The target is HRQ91_00405, a bacterial protein of the UPF0237 family. Its binding site is a largely hydrophobic face of β-strands, bordered by loops and a helical segment.

Target sequence: MNAIITVVGSDKVGIIAKTSAFLAKHSINIADITQTVLSGNFVMMMMVNLDTADISIDDLRKEMDKISKEMQVEINVMNEKVFSAMHRV

Starting minibinder, 93 residues: SLAVDFFTNFMLTVLKRFEGSGESPENLIKKLVRLIAKVLKKLYRRMGVKEAKQLTIRILVNTARSAAKKVGLEFTPDMEQKVKDIVDEVFSQ

In silico complex, binder last:
Amino acid sequence: MNAIITVVGSDKVGIIAKTSAFLAKHSINIADITQTVLSGNFVMMMMVNLDTADISIDDLRKEMDKISKEMQVEINVMNEKVFSAMHRV
Amino acid sequence: SLAVDFFTNFMLTVLKRFEGSGESPENLIKKLVRLIAKVLKKLYRRMGVKEAKQLTIRILVNTARSAAKKVGLEFTPDMEQKVKDIVDEVFSQ
Repeated sequence: MNAIITVVGSDKVGIIAKTSAFLAKHSINIADITQTVLSGNFVMMMMVNLDTADISIDDLRKEMDKISKEMQVEINVMNEKVFSAMHRV
Repeated sequence: SLAVDFFTNFMLTVLKRFEGSGESPENLIKKLVRLIAKVLKKLYRRMGVKEAKQLTIRILVNTARSAAKKVGLEFTPDMEQKVKDIVDEVFSQ
């Protein structure tokens, strides 16, 4: 199962370090990452794979919310199945 | 749709955070369309290329229209065509 994580904020290094550390701790692979800087702000989208994860997507969402508040960045998580179920029927 | 809602929220978050940055909302939307198109191309990589592109266009036109409406920007036929052109360009890579 994959999930899409969006990040909008100004602290690129800190947010990448915190999110990557959490993902690695829970055996969540980063399948893809796309990012850009817009007017000094960092905008990133990650596709992550939860197949080997020791946590649920709900647990991932809760930790991303915690990091979002702690670092004052906007982080959102969406299950890939939302995109696949709508379009493969 | 949930996909359109998710990406609309993403675009609005970027547009709101970058208020006063000097970059126009239209330019930000176009840059975000390109970013999202790259992700959707990879997400739909097992689908036929024509089908994946058409679905990506549908999602991103609706997303850009929704984001523009919420920030009071008119979503013109010219802007719709620019969204389609960006998706075509991304899928040509």

The target's strands present I4, T6, V8, L38, V43, M45 and M47, along with the acidic D32 and E74, while its helical segment adds V82, F83, M86 and H87. The binder meets this surface mainly with its first two helices. All structures and outcomes here come from computation, and none was measured in an experiment. Each design is built on the current lead and compared with it, beginning with the starting minibinder.

## Design 1: K42->R

True or false: K42->R weakens predicted binding to the target.

Result: False; predicted binding barely shifts. K42, on the binder's second helix, forms a salt bridge with target D32. Arginine preserves the bridge and also reaches target M47. Either positive side chain seems to serve, and the current lead keeps lysine.

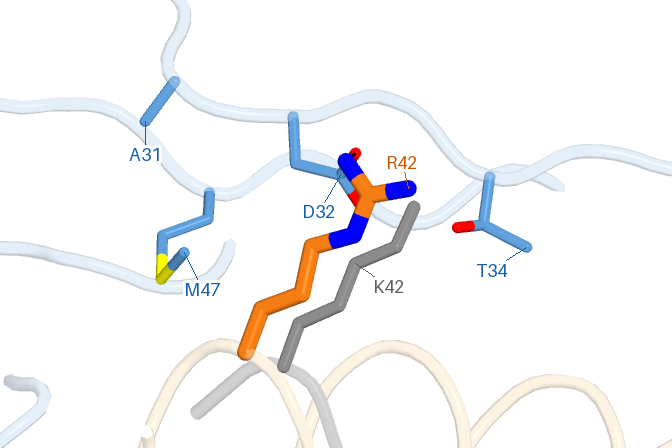
K42->R beside target A31, D32, T34 and M47, with the old side chain gray, the new one orange and target residues blue. These views use one predicted model apiece and draw its polar contacts as dashes; only those that persist from model to model count as bonds in the text.

## Design 2: L35->T

Would swapping the current lead for the L35->T variant improve our hit?

Result: No, it is a predicted setback. From the second helix, L35 rests against target T34, Q35 and M45. Threonine only grazes target T34 and T36, and binder F18 loses contact with target V43. The shorter, more polar side chain probably covers the strands too poorly, so leucine stays.

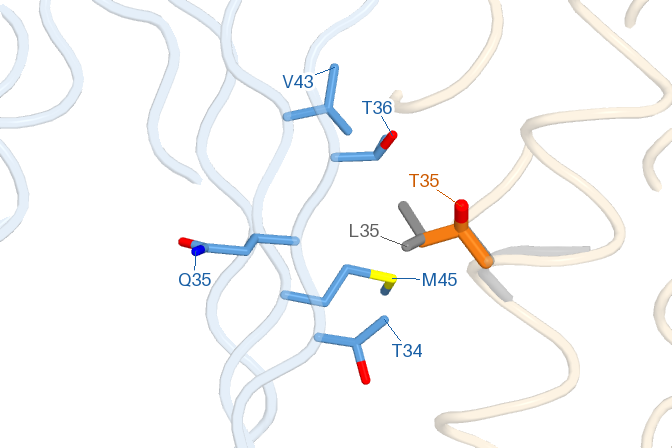
L35->T with target T34, Q35, T36, V43 and M45.

## Design 3: F10->Y

Say we engineer F10->Y into the binder. Gain, loss, or no real change in binding?

Result: No real change is predicted. F10, on the first helix, lies over target T6, V8, V43 and M45. Tyrosine gives up V43, but its hydroxyl makes a hydrogen bond to the backbone of target M44. The two changes may offset each other, and the mutation is not kept.

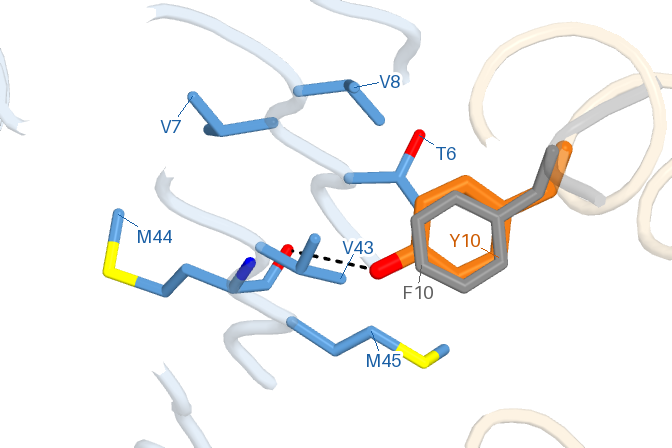
F10->Y among target T6, V8, V43, M44 and M45.

## Design 4: V14->R

True or false: V14->R is expected to make a weaker binder.

Result: True, modelled binding weakens. V14, on the first helix, sits against target V8 and V43. The arginine cannot be placed reliably, so its contacts are unknown. A long, charged side chain plausibly fits badly against two valines, and the current lead retains V14.

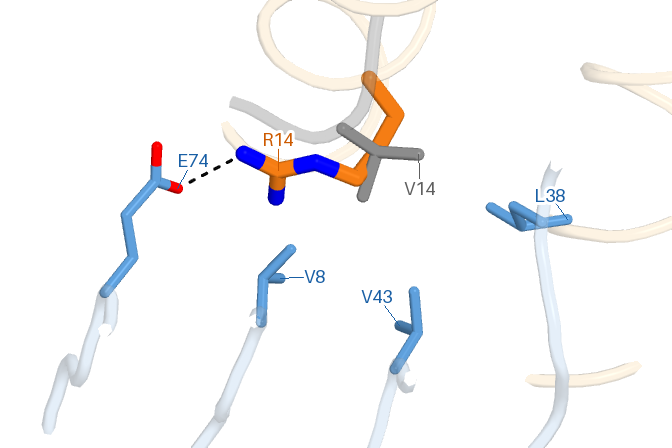
V14->R near target V8, L38, V43 and E74.

## Design 5: L35->F

Would the L35->F variant be an improvement on the current lead?

Result: No, the prediction is a lateral change. Phenylalanine keeps leucine's contacts with target T34, Q35 and M45 and extends to T36, V43 and M44. Among other shifts, however, binder V14 and F18 both lose target V43. The ring appears to redistribute packing without a net benefit, and leucine remains.

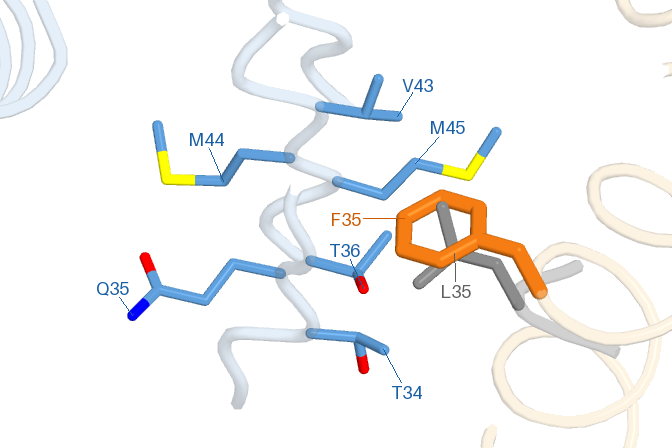
L35->F against target T34, Q35, T36, V43, M44 and M45.

## Design 6: L2->V

Suppose we build in L2->V. Does binding gain, lose or hold steady?

Result: It is predicted to hold steady. L2, at the start of the first helix, touches target V82. Valine does so too and adds target M78. A smaller hydrophobic residue seems adequate here, but it does not displace the current lead.

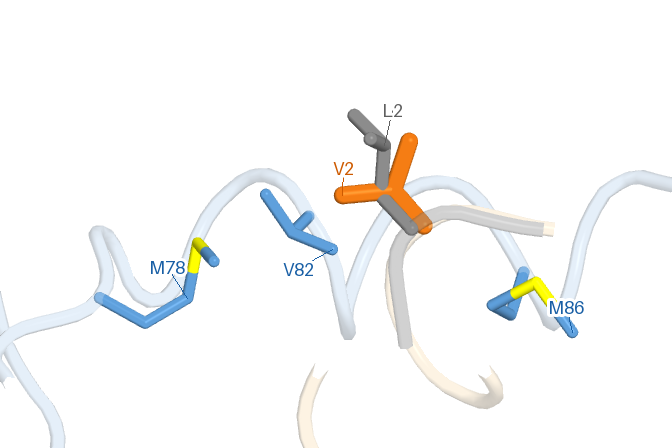
L2->V beside target M78, V82 and M86.

## Design 7: L2->F

True or false: L2->F lowers the binder's computed affinity.

Result: False; computed affinity hardly moves. Like leucine, phenylalanine leans on target V82, and its extra bulk finds no new partner. Together with the valine variant, this suggests that size matters little among hydrophobic residues here. L2 stays.

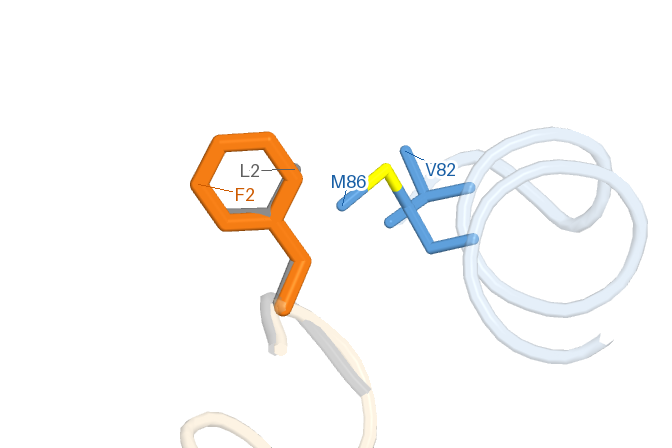
L2->F with target V82 and M86.

## Design 8: K31->T

Would trading the current lead for the K31->T variant give us a better hit?

Result: No, it is a sideways step in predicted binding. K31, on the second helix, lies against target L38, whereas threonine merely brushes target T36. The lysine contact apparently contributes little, and the current lead is unchanged.

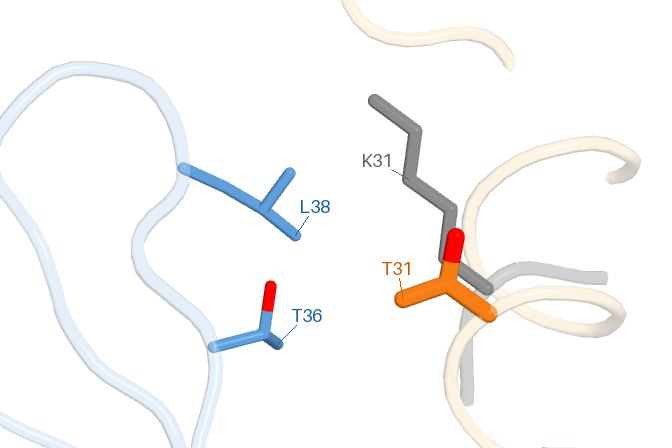
K31->T near target T36 and L38.

## Design 9: R45->I

Say we introduce R45->I. Gain, loss, or no real change?

Result: No real change in modelled binding. R45, in the loop after the second helix, only skims target M47, and isoleucine makes no lasting contact with the target. There seems to be little to lose here in this design, and the mutation is set aside.

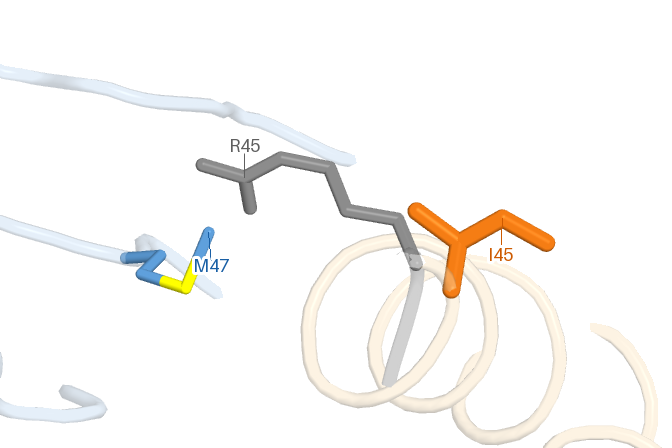
R45->I shown with target M47.

## Design 10: F10->V

True or false: F10->V loosens the binder's predicted hold on the target.

Result: False; the predicted hold is about the same. Of the ring's partners, target T6, V8, V43 and M45, valine retains only T6. Binder F18 also loses target V43, but binder L32 and L35 now reach it, which may compensate for the smaller side chain. The current lead keeps F10.

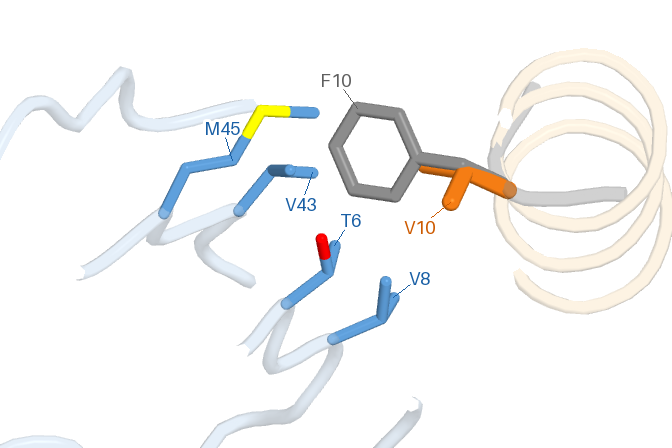
F10->V over target T6, V8, V43 and M45.

## Design 11: V39->F

Would replacing the current lead with the V39->F variant improve our hit?

Result: Yes, it is a predicted improvement. V39, on the second helix, reaches only target M45, while phenylalanine spans target I4, M45 and M47. Binder L35 also picks up target T36 and V43, although binder A3 and L28 lose target M86 and L38, respectively. The ring likely covers a hydrophobic patch that valine is too short for, and flexible methionines generally pack well around aromatic rings. This design becomes the current lead.

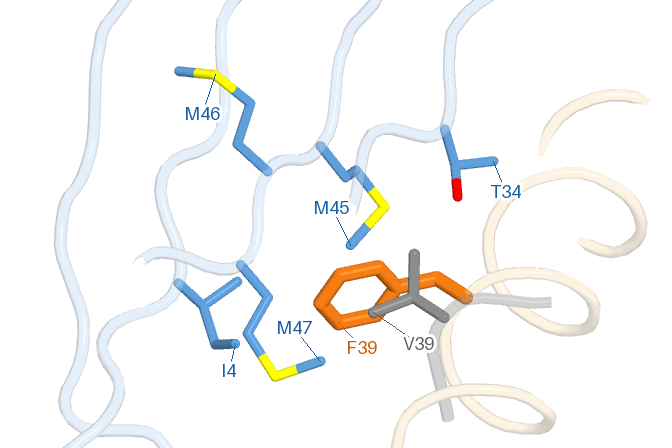
V39->F among target I4, T34, M45, M46 and M47.

## Design 12: L2->N

Suppose we add L2->N to the current lead. Gain, loss, or much the same binding?

Result: A predicted loss. Asparagine still touches target V82, as leucine does, so the contacts alone do not explain the drop. Since valine and phenylalanine are tolerated here in the starting binder, polarity is the likelier cause: an amide gives up water and gets no hydrogen bond from a valine side chain in return. Leucine is retained.

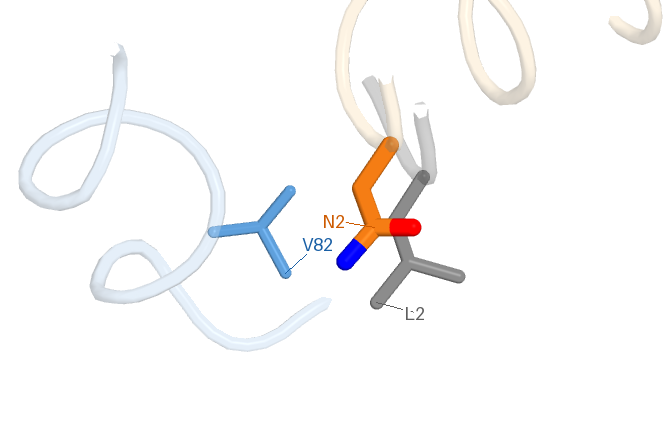
L2->N next to target V82.

## Design 13: R46->K

True or false: R46->K makes for a weaker binder in the model.

Result: False; modelled binding scarcely changes. Position 46 lies in the loop after the binder's second helix, where neither arginine nor lysine engages the target consistently. The swap also preserves the positive charge, so the target probably sees little difference. R46 stays.

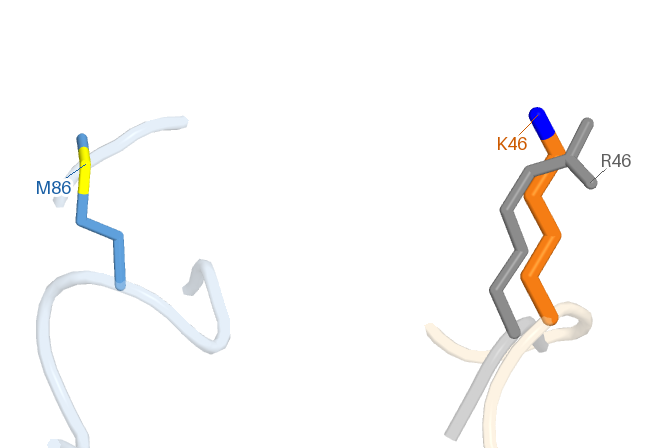
R46->K shown with target M86.

## Design 14: Y44->L

Would moving from the current lead to the Y44->L variant help?

Result: No, the move is computed to be lateral. In the current lead, Y44 at the end of the second helix makes only glancing contact with target F83. Leucine has no stable partner on the target, while binder L40 comes to rest on target F83. The tyrosine appears dispensable, but the mutation is not carried forward.

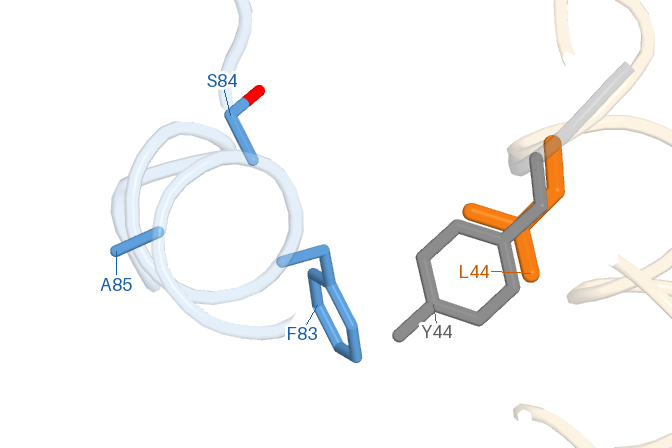
Y44->L near target F83, S84 and A85.

## Design 15: T13->H

Say we engineer in T13->H. Does binding rise, fall or stay level?

Result: Predicted binding falls sharply. T13, on the first helix, fits against target V8 and E74. Histidine keeps E74 but loses V8; elsewhere, binder L35 loses target V43 and binder I36 gains target M45. The bulkier, polar ring may be unable to sit where the compact threonine does, though these modest contact changes do not fully explain so large a drop. The current lead keeps T13.

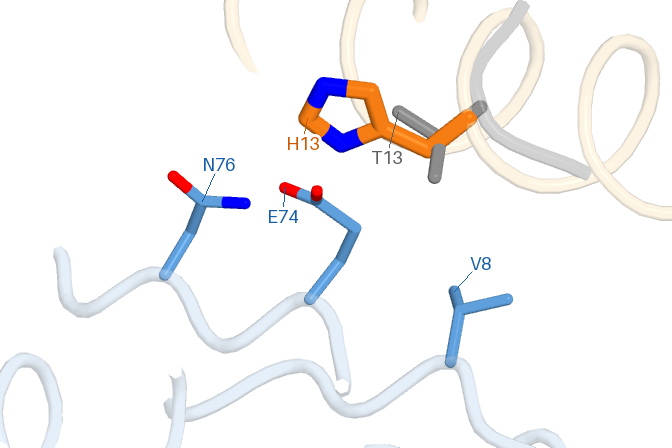
T13->H with target V8, E74 and N76.

## Design 16: F18->A

True or false: F18->A weakens the binder's expected affinity.

Result: False, it is predicted to bind far more strongly. F18, at the end of the first helix, presses on target L38 and N41, whereas alanine makes only faint contact with target S39 and N41. No new packing accounts for the gain. One possibility is that the ring crowds this polar target loop, and removing it lets the binder settle more comfortably. The current lead is now V39->F/F18->A.

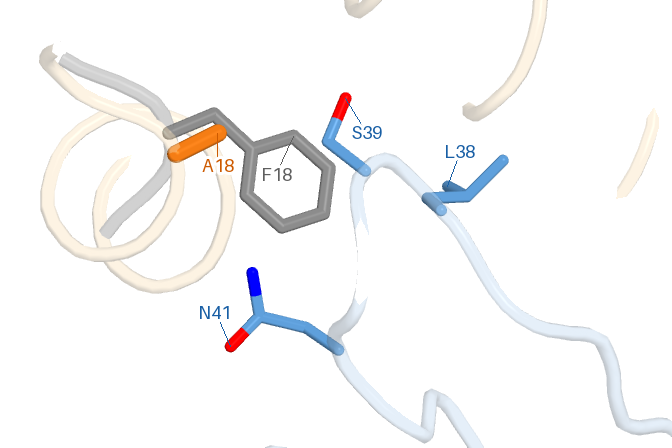
F18->A beside target L38, S39 and N41.

## Design 17: F6->S

Would swapping the current lead for the F6->S variant improve our hit?

Result: No, predicted binding is about level. F6, on the first helix, contacts target T6, N76, M78 and F83, and serine holds on to M78 alone. The contacts do not explain why shedding so much packing costs so little, a reminder that a well-connected residue need not be essential. F6 remains.

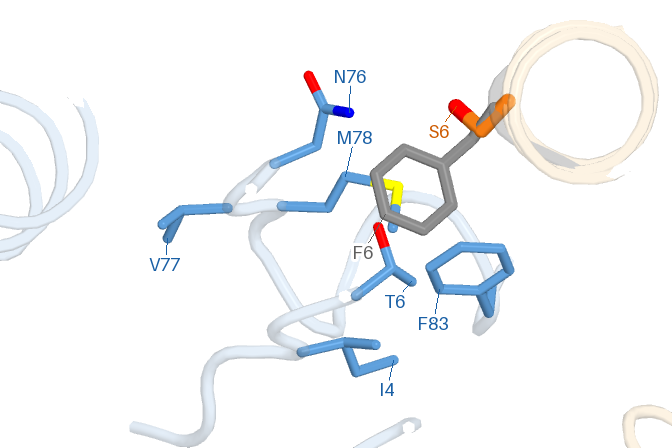
F6->S among target I4, T6, N76, V77, M78 and F83.

## Design 18: F7->L

Say we put F7->L into the binder. Gain, loss, or no real change?

Result: A predicted gain. F7, on the first helix, lies against target M45 and F83. Leucine keeps only F83, but binder L40 now meets that residue too, and binder F6 reaches target V77. The smaller hydrophobic side chain may give its neighbors room to close in on the target. The mutation joins the current lead.

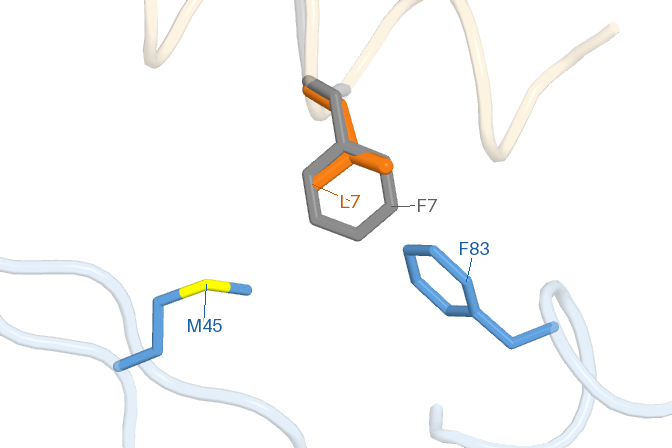
F7->L with target M45 and F83.

## What this target wants from a binder

The best design overall is F7->L/F18->A/V39->F. It is predicted to bind far better than the starting minibinder, and its interface is modelled with confidence.

Its sequence: SLAVDFLTNFMLTVLKRAEGSGESPENLIKKLVRLIAKFLKKLYRRMGVKEAKQLTIRILVNTARSAAKKVGLEFTPDMEQKVKDIVDEVFSQ

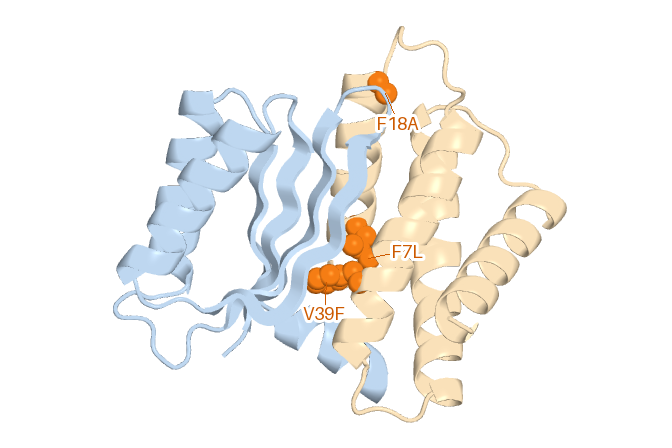
The whole complex, with the target pale blue, the binder pale orange and the side chains of F7->L/F18->A/V39->F as orange spheres.

The predictions favor hydrophobic coverage of the target's strands, with each side chain sized to its place. On the binder's second helix, that means an aromatic ring at 39 over target I4, M45 and M47, and leucine or phenylalanine at 35 beside target T34 and Q35. On the first helix, they favor the compact T13 and V14 against target V8, leucine over phenylalanine at 7 against target F83, and a hydrophobic residue at 2 beside target V82. At binder position 18 they strongly prefer alanine to phenylalanine. In the final model, binder S21 and E23 hydrogen bond to nearby target S39, although no variant tests those bonds.

The substitutions to avoid, by these predictions, are histidine at binder position 13 above all, along with arginine at 14, threonine at 35 and asparagine at 2. Each brings a polar or charged group up to hydrophobic target surface. Binder positions 6 and 10 accept smaller residues despite their broad contacts, position 42 takes lysine or arginine opposite target D32, and positions 31, 44, 45 and 46 are indifferent to the mutations tried. More contact does not reliably mean stronger predicted binding: this target favors added bulk at binder position 39 and less of it at 7 and 18.